# Substitutions in a nanobody designed against an ATP-cone protein

The target is an ATP-cone domain-containing protein from Eubacteriales.

Target sequence: MIQVIQRDGEITDFTLTKISDAIMRAFLATDRRDGHDEADLLALRVTADFQERITEEGVLASDIQESVRRVLLQAGYEEAARAYIGG

Starting nanobody, numbered sequentially along the chain: QVQLVESGGGLVQAGGSLRLSCAASGSRIGDNVHGWYRQAPGKQRELVATIIIGPLIFYADSVKGRFTISRDNAKNTVYLQMNSLKPEDTAVYYCRHLELPTPGGENYWGQGTQVTVSS

Structure prediction before any mutation:
């Protein structure tokens, strides 16, 4: 199982649903209430975006956060990208 | 245009096994994300398993240890091996294909295959 290395050094398991939930929270913060399917789709794109940064020890949470912002911007969700809170 | 054809569903007794196939045409599966989803009557569609580029595989907690997703690039086909089936696994199973080169993404679904697990 892929590990996520948090900023404070904590190690947690990678879960796809944490990414999609965080995107959905950013959508809700920008008044997009029906974006659940889109958030799930974008979570898959985020994972593809950061995959080259995965090592045997895991992936940095900061790399995931950068990928989320990049993917949201590429998809045209500028307000959601600004509202996104990693984590 | 990408087409996805699911097969391998059917009726099986609890504890049994089924292997689902998703044959893709119009796109190569090795360069893209593939997944299996299921939808039981009256419930939301839920993710079951996905192969996310490279060695990344994700399973829903409800199926971990019982289901295995795999792919055969030569046959352009994605599989879901389902073991130790339970009545709560009863659903229509859908294959999903996500193309990565295109921002805003081409997203394809199959028409579904019924899996029914009797007690």
């Amino acid at each position: 199982m892929i590990q996520v290395i948090q900023r404070d050094g904590e190690i947690t398991d990678f879960t796809l649903t944490k990414i999609s939930d965080a995107i959905m929270r950013a959508f809700l913060a920008t008044d997009r209430r029906d974006g659940h399917d889109e958030a799930d789709l974008l979570a898959l794109r985020v994972t593809a975006d950061f995959q080259e940064r995965i090592t045997e020890e895991g992936v940095l949470a900061s790399d995931i956060q950068e990928s989320v912002r990049r993917v949201l911007l590429q998809a045209g969700y500028e307000e959601a990208a600004r509202a996104y809170i990693g984590g | 245009q990408v087409q996805l054809v699911e097969s391998g569903g059917g009726l099986v007794q609890a504890g049994g096994s089924l292997r689902l196939s998703c044959a893709a045409s119009g796109s190569r599966i090795g360069d893209n994300v593939h997944g299996w989803y299921r939808q039981a009557p009256g419930k939301q569609r839920e993710l079951v398993a996905t192969i996310i580029i490279g060695p990344l595989i994700f399973y829903a907690d409800s199926v971990k240890g019982r289901f295995t997703i795999s792919r055969d690039n030569a046959k352009n086909t994605v599989y879901l091996q389902m073991n130790s089936l339970k009545p709560e696994d009863t659903a229509v199973y859908y294959c999903r294909h996500l193309e990565l080169p295109t921002p805003g993404g081409e997203n394809y679904w199959g028409q579904g295959t019924q899996v029914t697990v009797s007690s």

Every structure and every judgment about binding here comes from prediction, not from measurement.

## 1. L98W + L100E

Two leucines in the nanobody's CDR3 are replaced, one by a bulky aromatic and one by an acid. Neither has known contacts, because the starting design, the first parent, cannot be placed reliably on the target.

The variant ranks lower, and the parent stays. Its placement is also uncertain, so the decline cannot be traced to a contact or to either substitution alone.

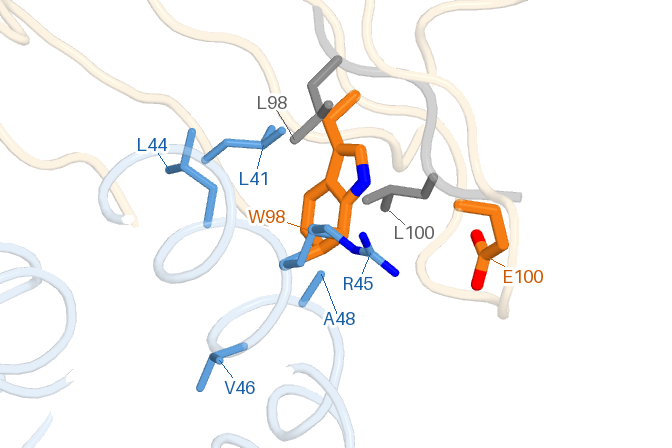
L98W + L100E near target L41, L44, R45, V46 and A48, with old side chains in gray, new ones in orange and target residues in blue. The close-ups each come from a single predicted structure, whose polar contacts are dashed; only those that persist from model to model count as bonds in the text.

## 2. E106D

This substitution shortens an acidic CDR3 side chain by one methylene group. No contacts can be assigned to E106 in the parent.

The two designs rank about equally, and E106 is kept. The binding mode remains unresolved, and preserving the charge may simply leave the loop much as it was.

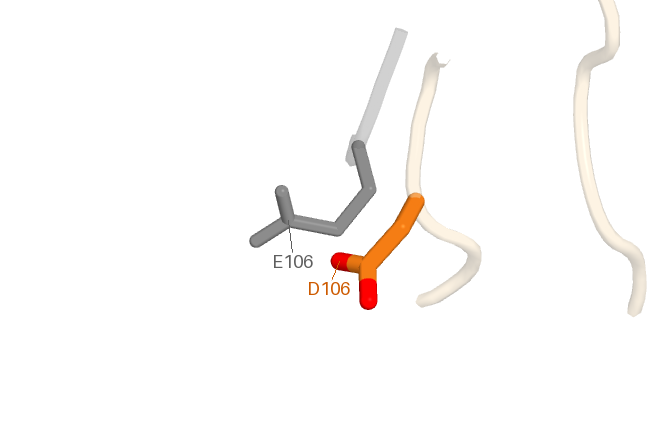
E106D, with no target residue close enough to be drawn.

## 3. L98M

In CDR3, the branched L98, still without defined partners, becomes a flexible, unbranched methionine.

L98M underperforms in silico and is discarded. No dependable pose emerges to explain why, but retaining hydrophobicity alone appears insufficient here.

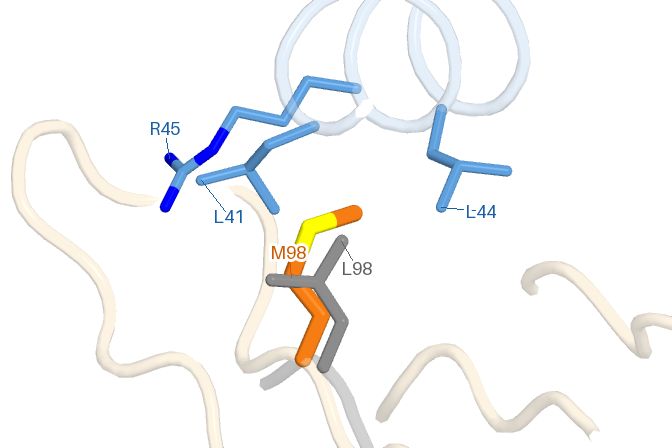
L98M beside target L41, L44 and R45.

## 4. N107I

The polar N107 of CDR3, whose contacts are likewise unknown, gives way to a hydrophobic isoleucine.

By the model, this variant is less likely to bind, so the starting design remains the parent. The complex is again too uncertain to supply a structural reason.

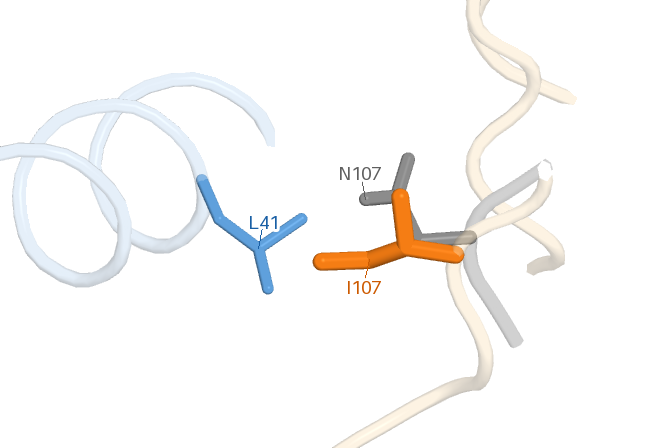
N107I beside target L41.

## 5. G54L

A leucine replaces the nanobody's G54, adding a side chain to CDR2 where there was none. The glycine has no assignable contacts.

The substitution is expected to enhance affinity, and the variant becomes the parent. The nanobody now adopts a credible pose, with L54 resting against target Q51. Glutamine has a nonpolar stretch below its amide, and covering it may help to anchor the loop. Removing a glycine may also restrict the loop's motion.

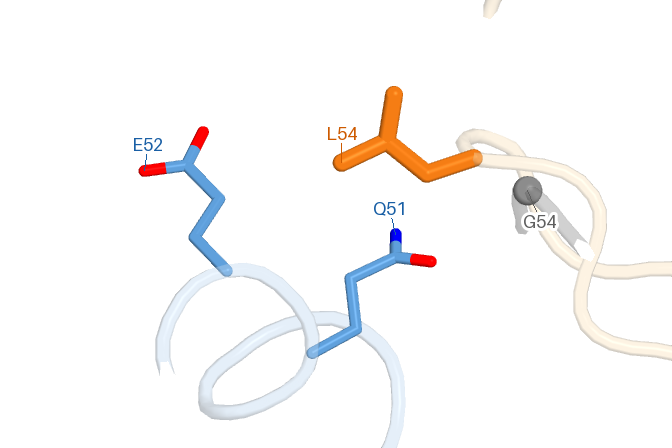
G54L with target Q51 and E52.

## 6. G105D

In the new parent, G105 of CDR3 makes a backbone hydrogen bond with target R45. Aspartate introduces a negative charge near that arginine.

The result ranks lower and is not retained. Although the charges are complementary, the pose becomes unreliable. The loop may need a backbone shape, or a close approach, that only glycine readily allows.

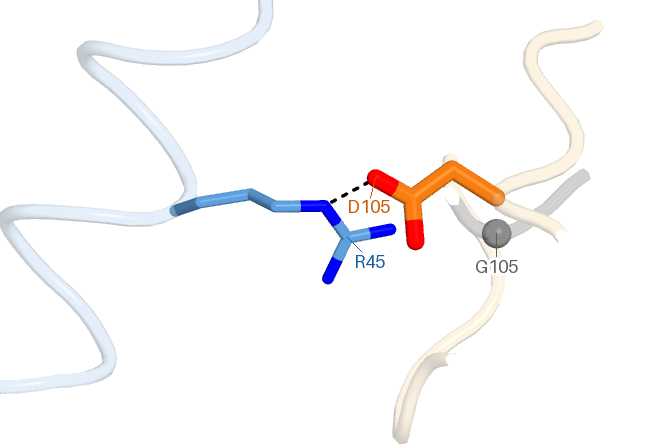
G105D beside target R45.

## 7. G105P

The same CDR3 glycine, hydrogen-bonded through its backbone to target R45, is changed to proline.

G105P is expected to reduce affinity sharply, and the parent is unchanged. The model no longer settles on a binding mode. Proline restricts backbone rotation and lacks an amide hydrogen, either of which could disrupt a loop that meets the target through its main chain.

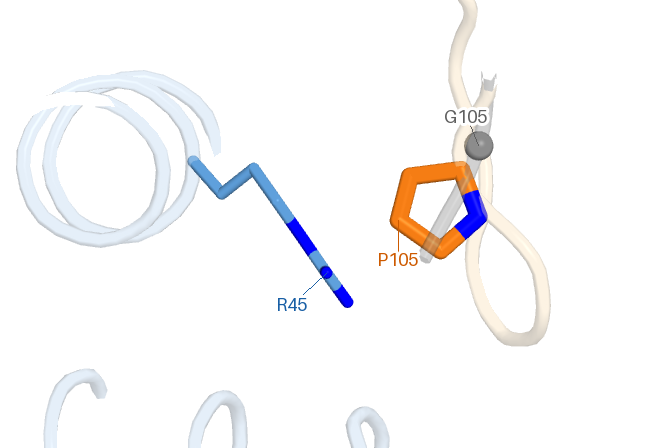
G105P beside target R45.

## 8. G105Q

Glutamine, neutral and flexible, now takes the place of the nanobody's G105 at its backbone contact with target R45.

This variant also underperforms in silico and loses the defined pose, so glycine stays. Acidic, cyclic and neutral polar replacements have all fared worse, which suggests that the position benefits from having no side chain.

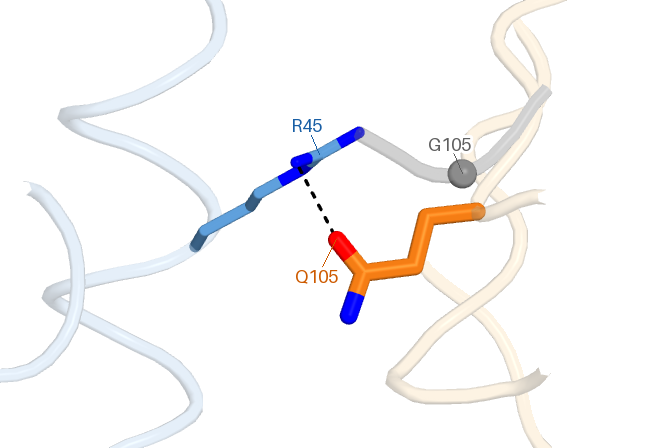
G105Q beside target R45.

## 9. I53P

The nanobody's I53, next to L54 in CDR2, lies against target Q51. It is replaced by proline.

The variant outperforms the parent in silico and succeeds it. P53 only grazes Q51, so added contact at this position does not account for the gain. Proline may instead hold CDR2 in a shape that presents its neighbours well.

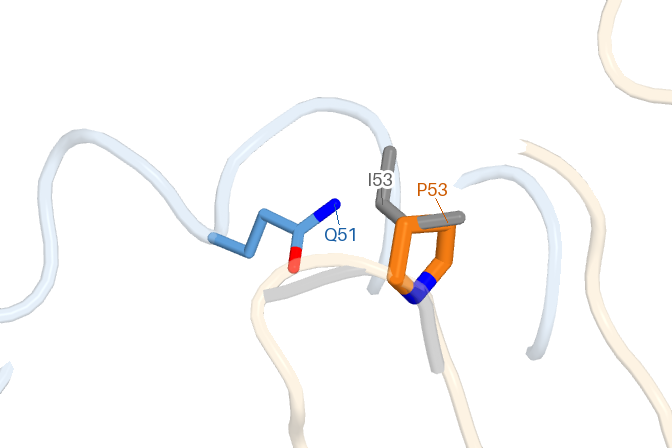
I53P with target Q51.

## 10. N107T

N107 in CDR3 now sits against L41 on a target helix. The substitution makes it a threonine.

By the model, N107T is more likely to bind, and it is carried forward. T107 touches the same leucine, so the contacts alone do not explain the improvement. Threonine offers a methyl group while staying small and polar, which may suit this site better than the isoleucine of trial 4, although that was tested in a different parent.

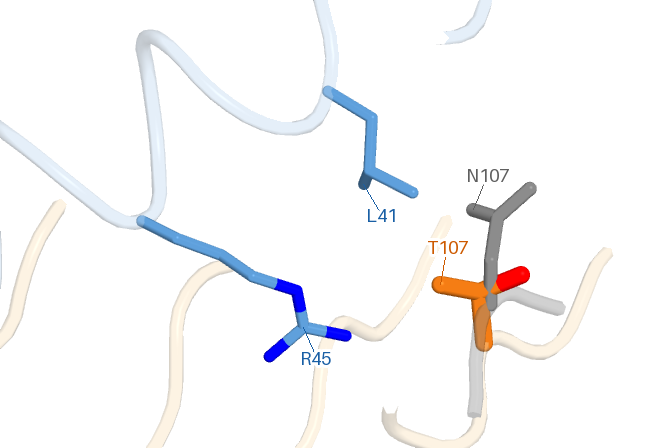
N107T near target L41 and R45.

## 11. L56F + I57A

Two adjacent CDR2 residues change, the first gaining an aromatic ring and the second shrinking. L56 contacts target I2, Q51 and I54, whereas I57 has no persistent partner.

Together the substitutions rank higher, and both enter the parent. F56 lies against target I2 and I54, A57 just brushes I2, and the nanobody shifts on the target. Its V33 gains contact with target L44, and its Y37 with D40 and L44. In exchange, nanobody I52 leaves target A48, L98 leaves L41, and E99 loses a backbone hydrogen bond with R45.

A phenyl ring plausibly suits the two target isoleucines, and alanine may give the loop room to settle. Neither substitution is tested alone, so the credit belongs to the pair.

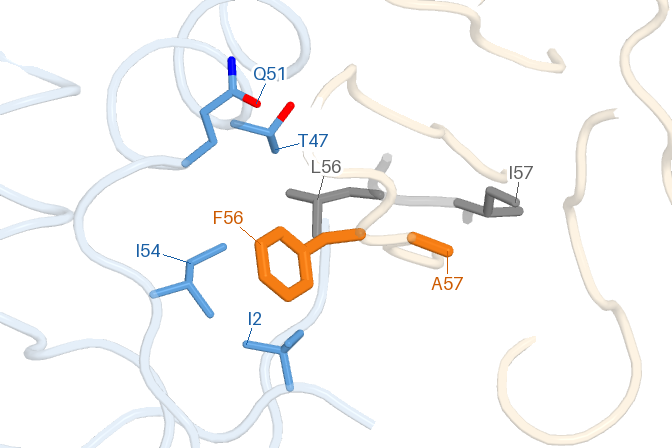
L56F + I57A with target I2, T47, Q51 and I54.

## 12. F58Y + L98V

F58 in CDR2 nestles among target I2, F14, L16, T47 and F50, while L98 in CDR3 leans on target R45. The first gains a hydroxyl group and the second is shortened.

The variant ranks far lower and is dropped. It can no longer be positioned with confidence. A hydroxyl could be costly in the largely nonpolar surroundings of F58, and valine may not reproduce the fit of leucine, but the two effects cannot be separated.

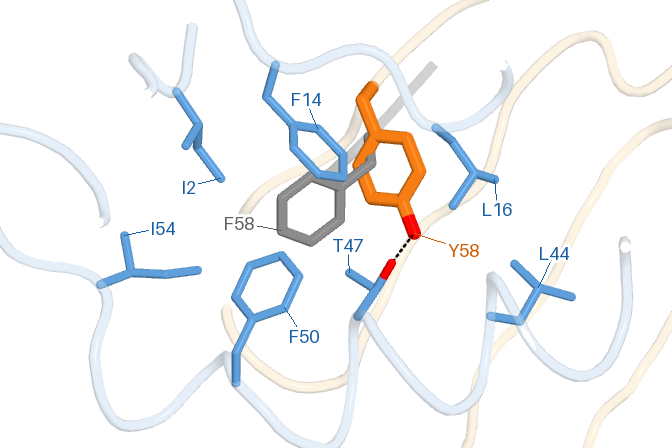
F58Y among target I2, F14, L16, L44, T47, F50 and I54.

## 13. E99V

Since the shift in pose, E99 of CDR3 has had no lasting contact with the target. Valine removes its charge.

Predicted affinity is essentially unchanged, and the parent keeps E99. V99 makes no stable contact either, consistent with a side chain that contributes little to this interface.

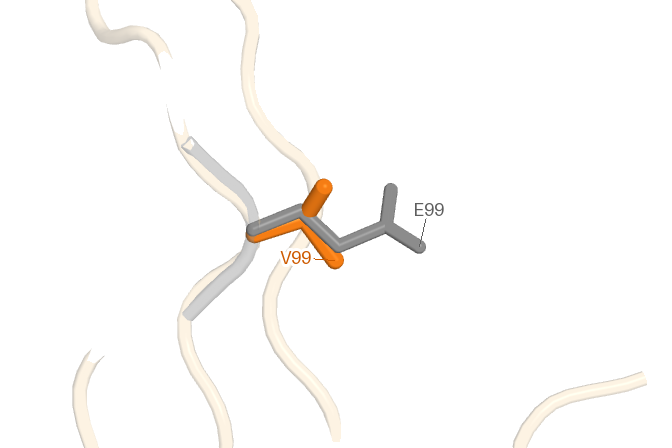
E99V, with no target residue near enough to be shown.

## 14. I52V + F56D

In CDR2, I52 touches target T47 and Q51, and F56 covers target I2 and I54. The isoleucine is trimmed to valine and the aromatic ring is exchanged for a carboxylate.

This combination is expected to reduce affinity and is set aside. Both new residues keep the partners of the old ones. Elsewhere, nanobody L98 gains contact with target L44 and T107 with L41, while framework D61 loses both its packing and its backbone hydrogen bond with target T17. Placing a charge against two isoleucines is a plausible cost, though this trial alone cannot apportion the loss.

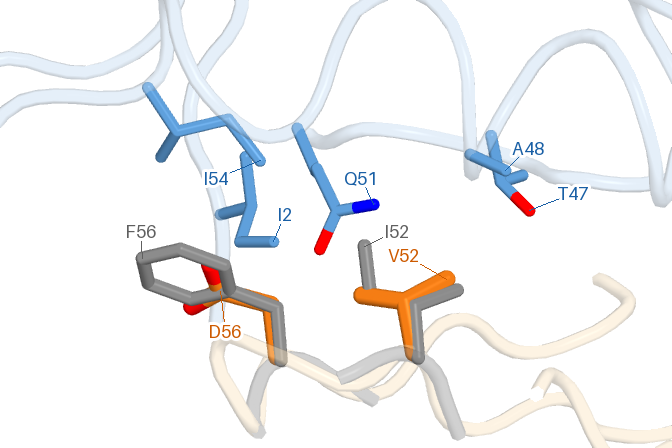
I52V + F56D with target I2, T47, A48, Q51 and I54.

## 15. L100I

L100 of CDR3 rests on target A48. Isoleucine has the same volume but branches closer to the backbone.

The model rates L100I as less likely to bind, and leucine is retained. I100 loses A48 and makes only glancing contact with target Q51. Leucine's shape probably reaches the small alanine side chain more effectively.

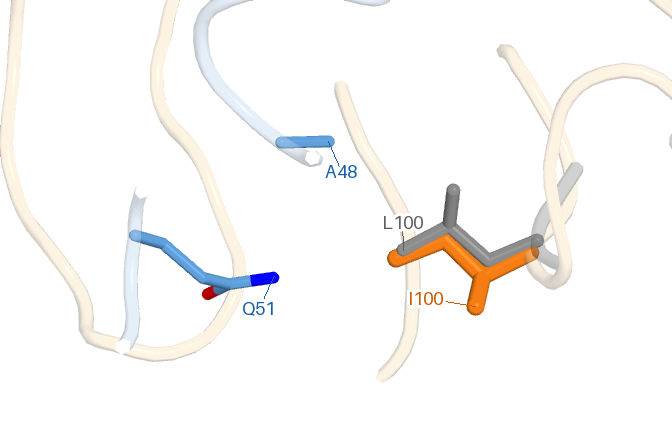
L100I near target A48 and Q51.

## 16. I52V

The CDR2 residue I52, in contact with target T47 and Q51, is shortened to valine, this time with F56 in place.

I52V outperforms the parent in silico and is adopted. V52 keeps both partners and adds target A48. Nanobody T50 also gains contact with target T47, and F56 with Q51, suggesting that the smaller side chain lets CDR2 sit closer to the helix. Because trial 14 used the same parent, its decline can now be attributed to F56D, at least in the presence of V52.

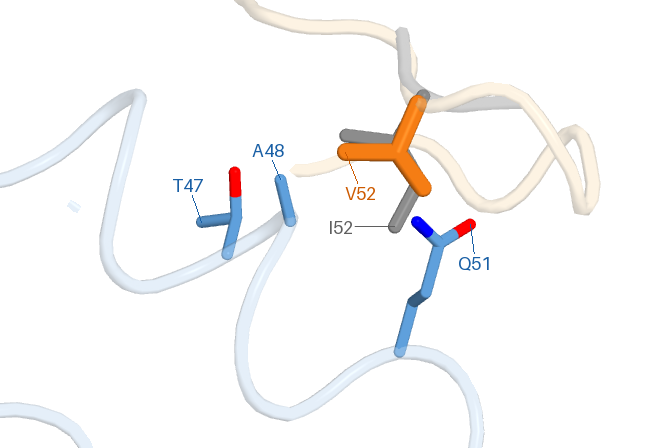
I52V with target T47, A48 and Q51.

## The resulting design and what the target favors

The best design carries I52V + I53P + G54L + L56F + I57A + N107T. It ranks far higher than the starting nanobody, and its interface is predicted with confidence.

Best design: QVQLVESGGGLVQAGGSLRLSCAASGSRIGDNVHGWYRQAPGKQRELVATIVPLPFAFYADSVKGRFTISRDNAKNTVYLQMNSLKPEDTAVYYCRHLELPTPGGETYWGQGTQVTVSS

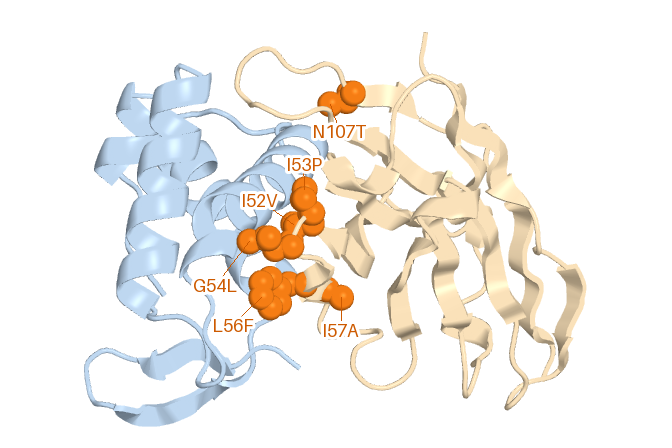
The whole final complex, with the target in pale blue, the nanobody in pale orange and side chains that differ from the start as orange spheres.

The predictions favor a largely nonpolar interface centred on CDR2. Nanobody F58 meets target I2, F14, L16, T47, F50 and I54, and F56 lies alongside it on I2, Q51 and I54. Beside these aromatics, the preferred residues are a compact valine at nanobody position 52, a proline at 53 that probably shapes the loop, and a leucine at 54 that packs against target Q51 and E52. Alanine at 57 is supported only together with F56.

Residues that were never varied extend this surface. Nanobody V33, Y37, L47 and T50 gather around target L44. At the polar margin, nanobody Y59 forms a main-chain hydrogen bond with target L16, D61 bonds to T17, and K64 makes a salt bridge with D13. In CDR3, where T102 hydrogen-bonds to target R45, the model favors keeping leucines at 98 and 100, glycine at 105 and a small polar threonine at 107.

The predictions argue against an acid at nanobody position 56, replacing G105, exchanging L98 for methionine or L100 for isoleucine, and the combinations L98W + L100E and F58Y + L98V. On this target, even a conservative hydrophobic substitution can change the predicted fit, so side-chain shape deserves as much attention as polarity.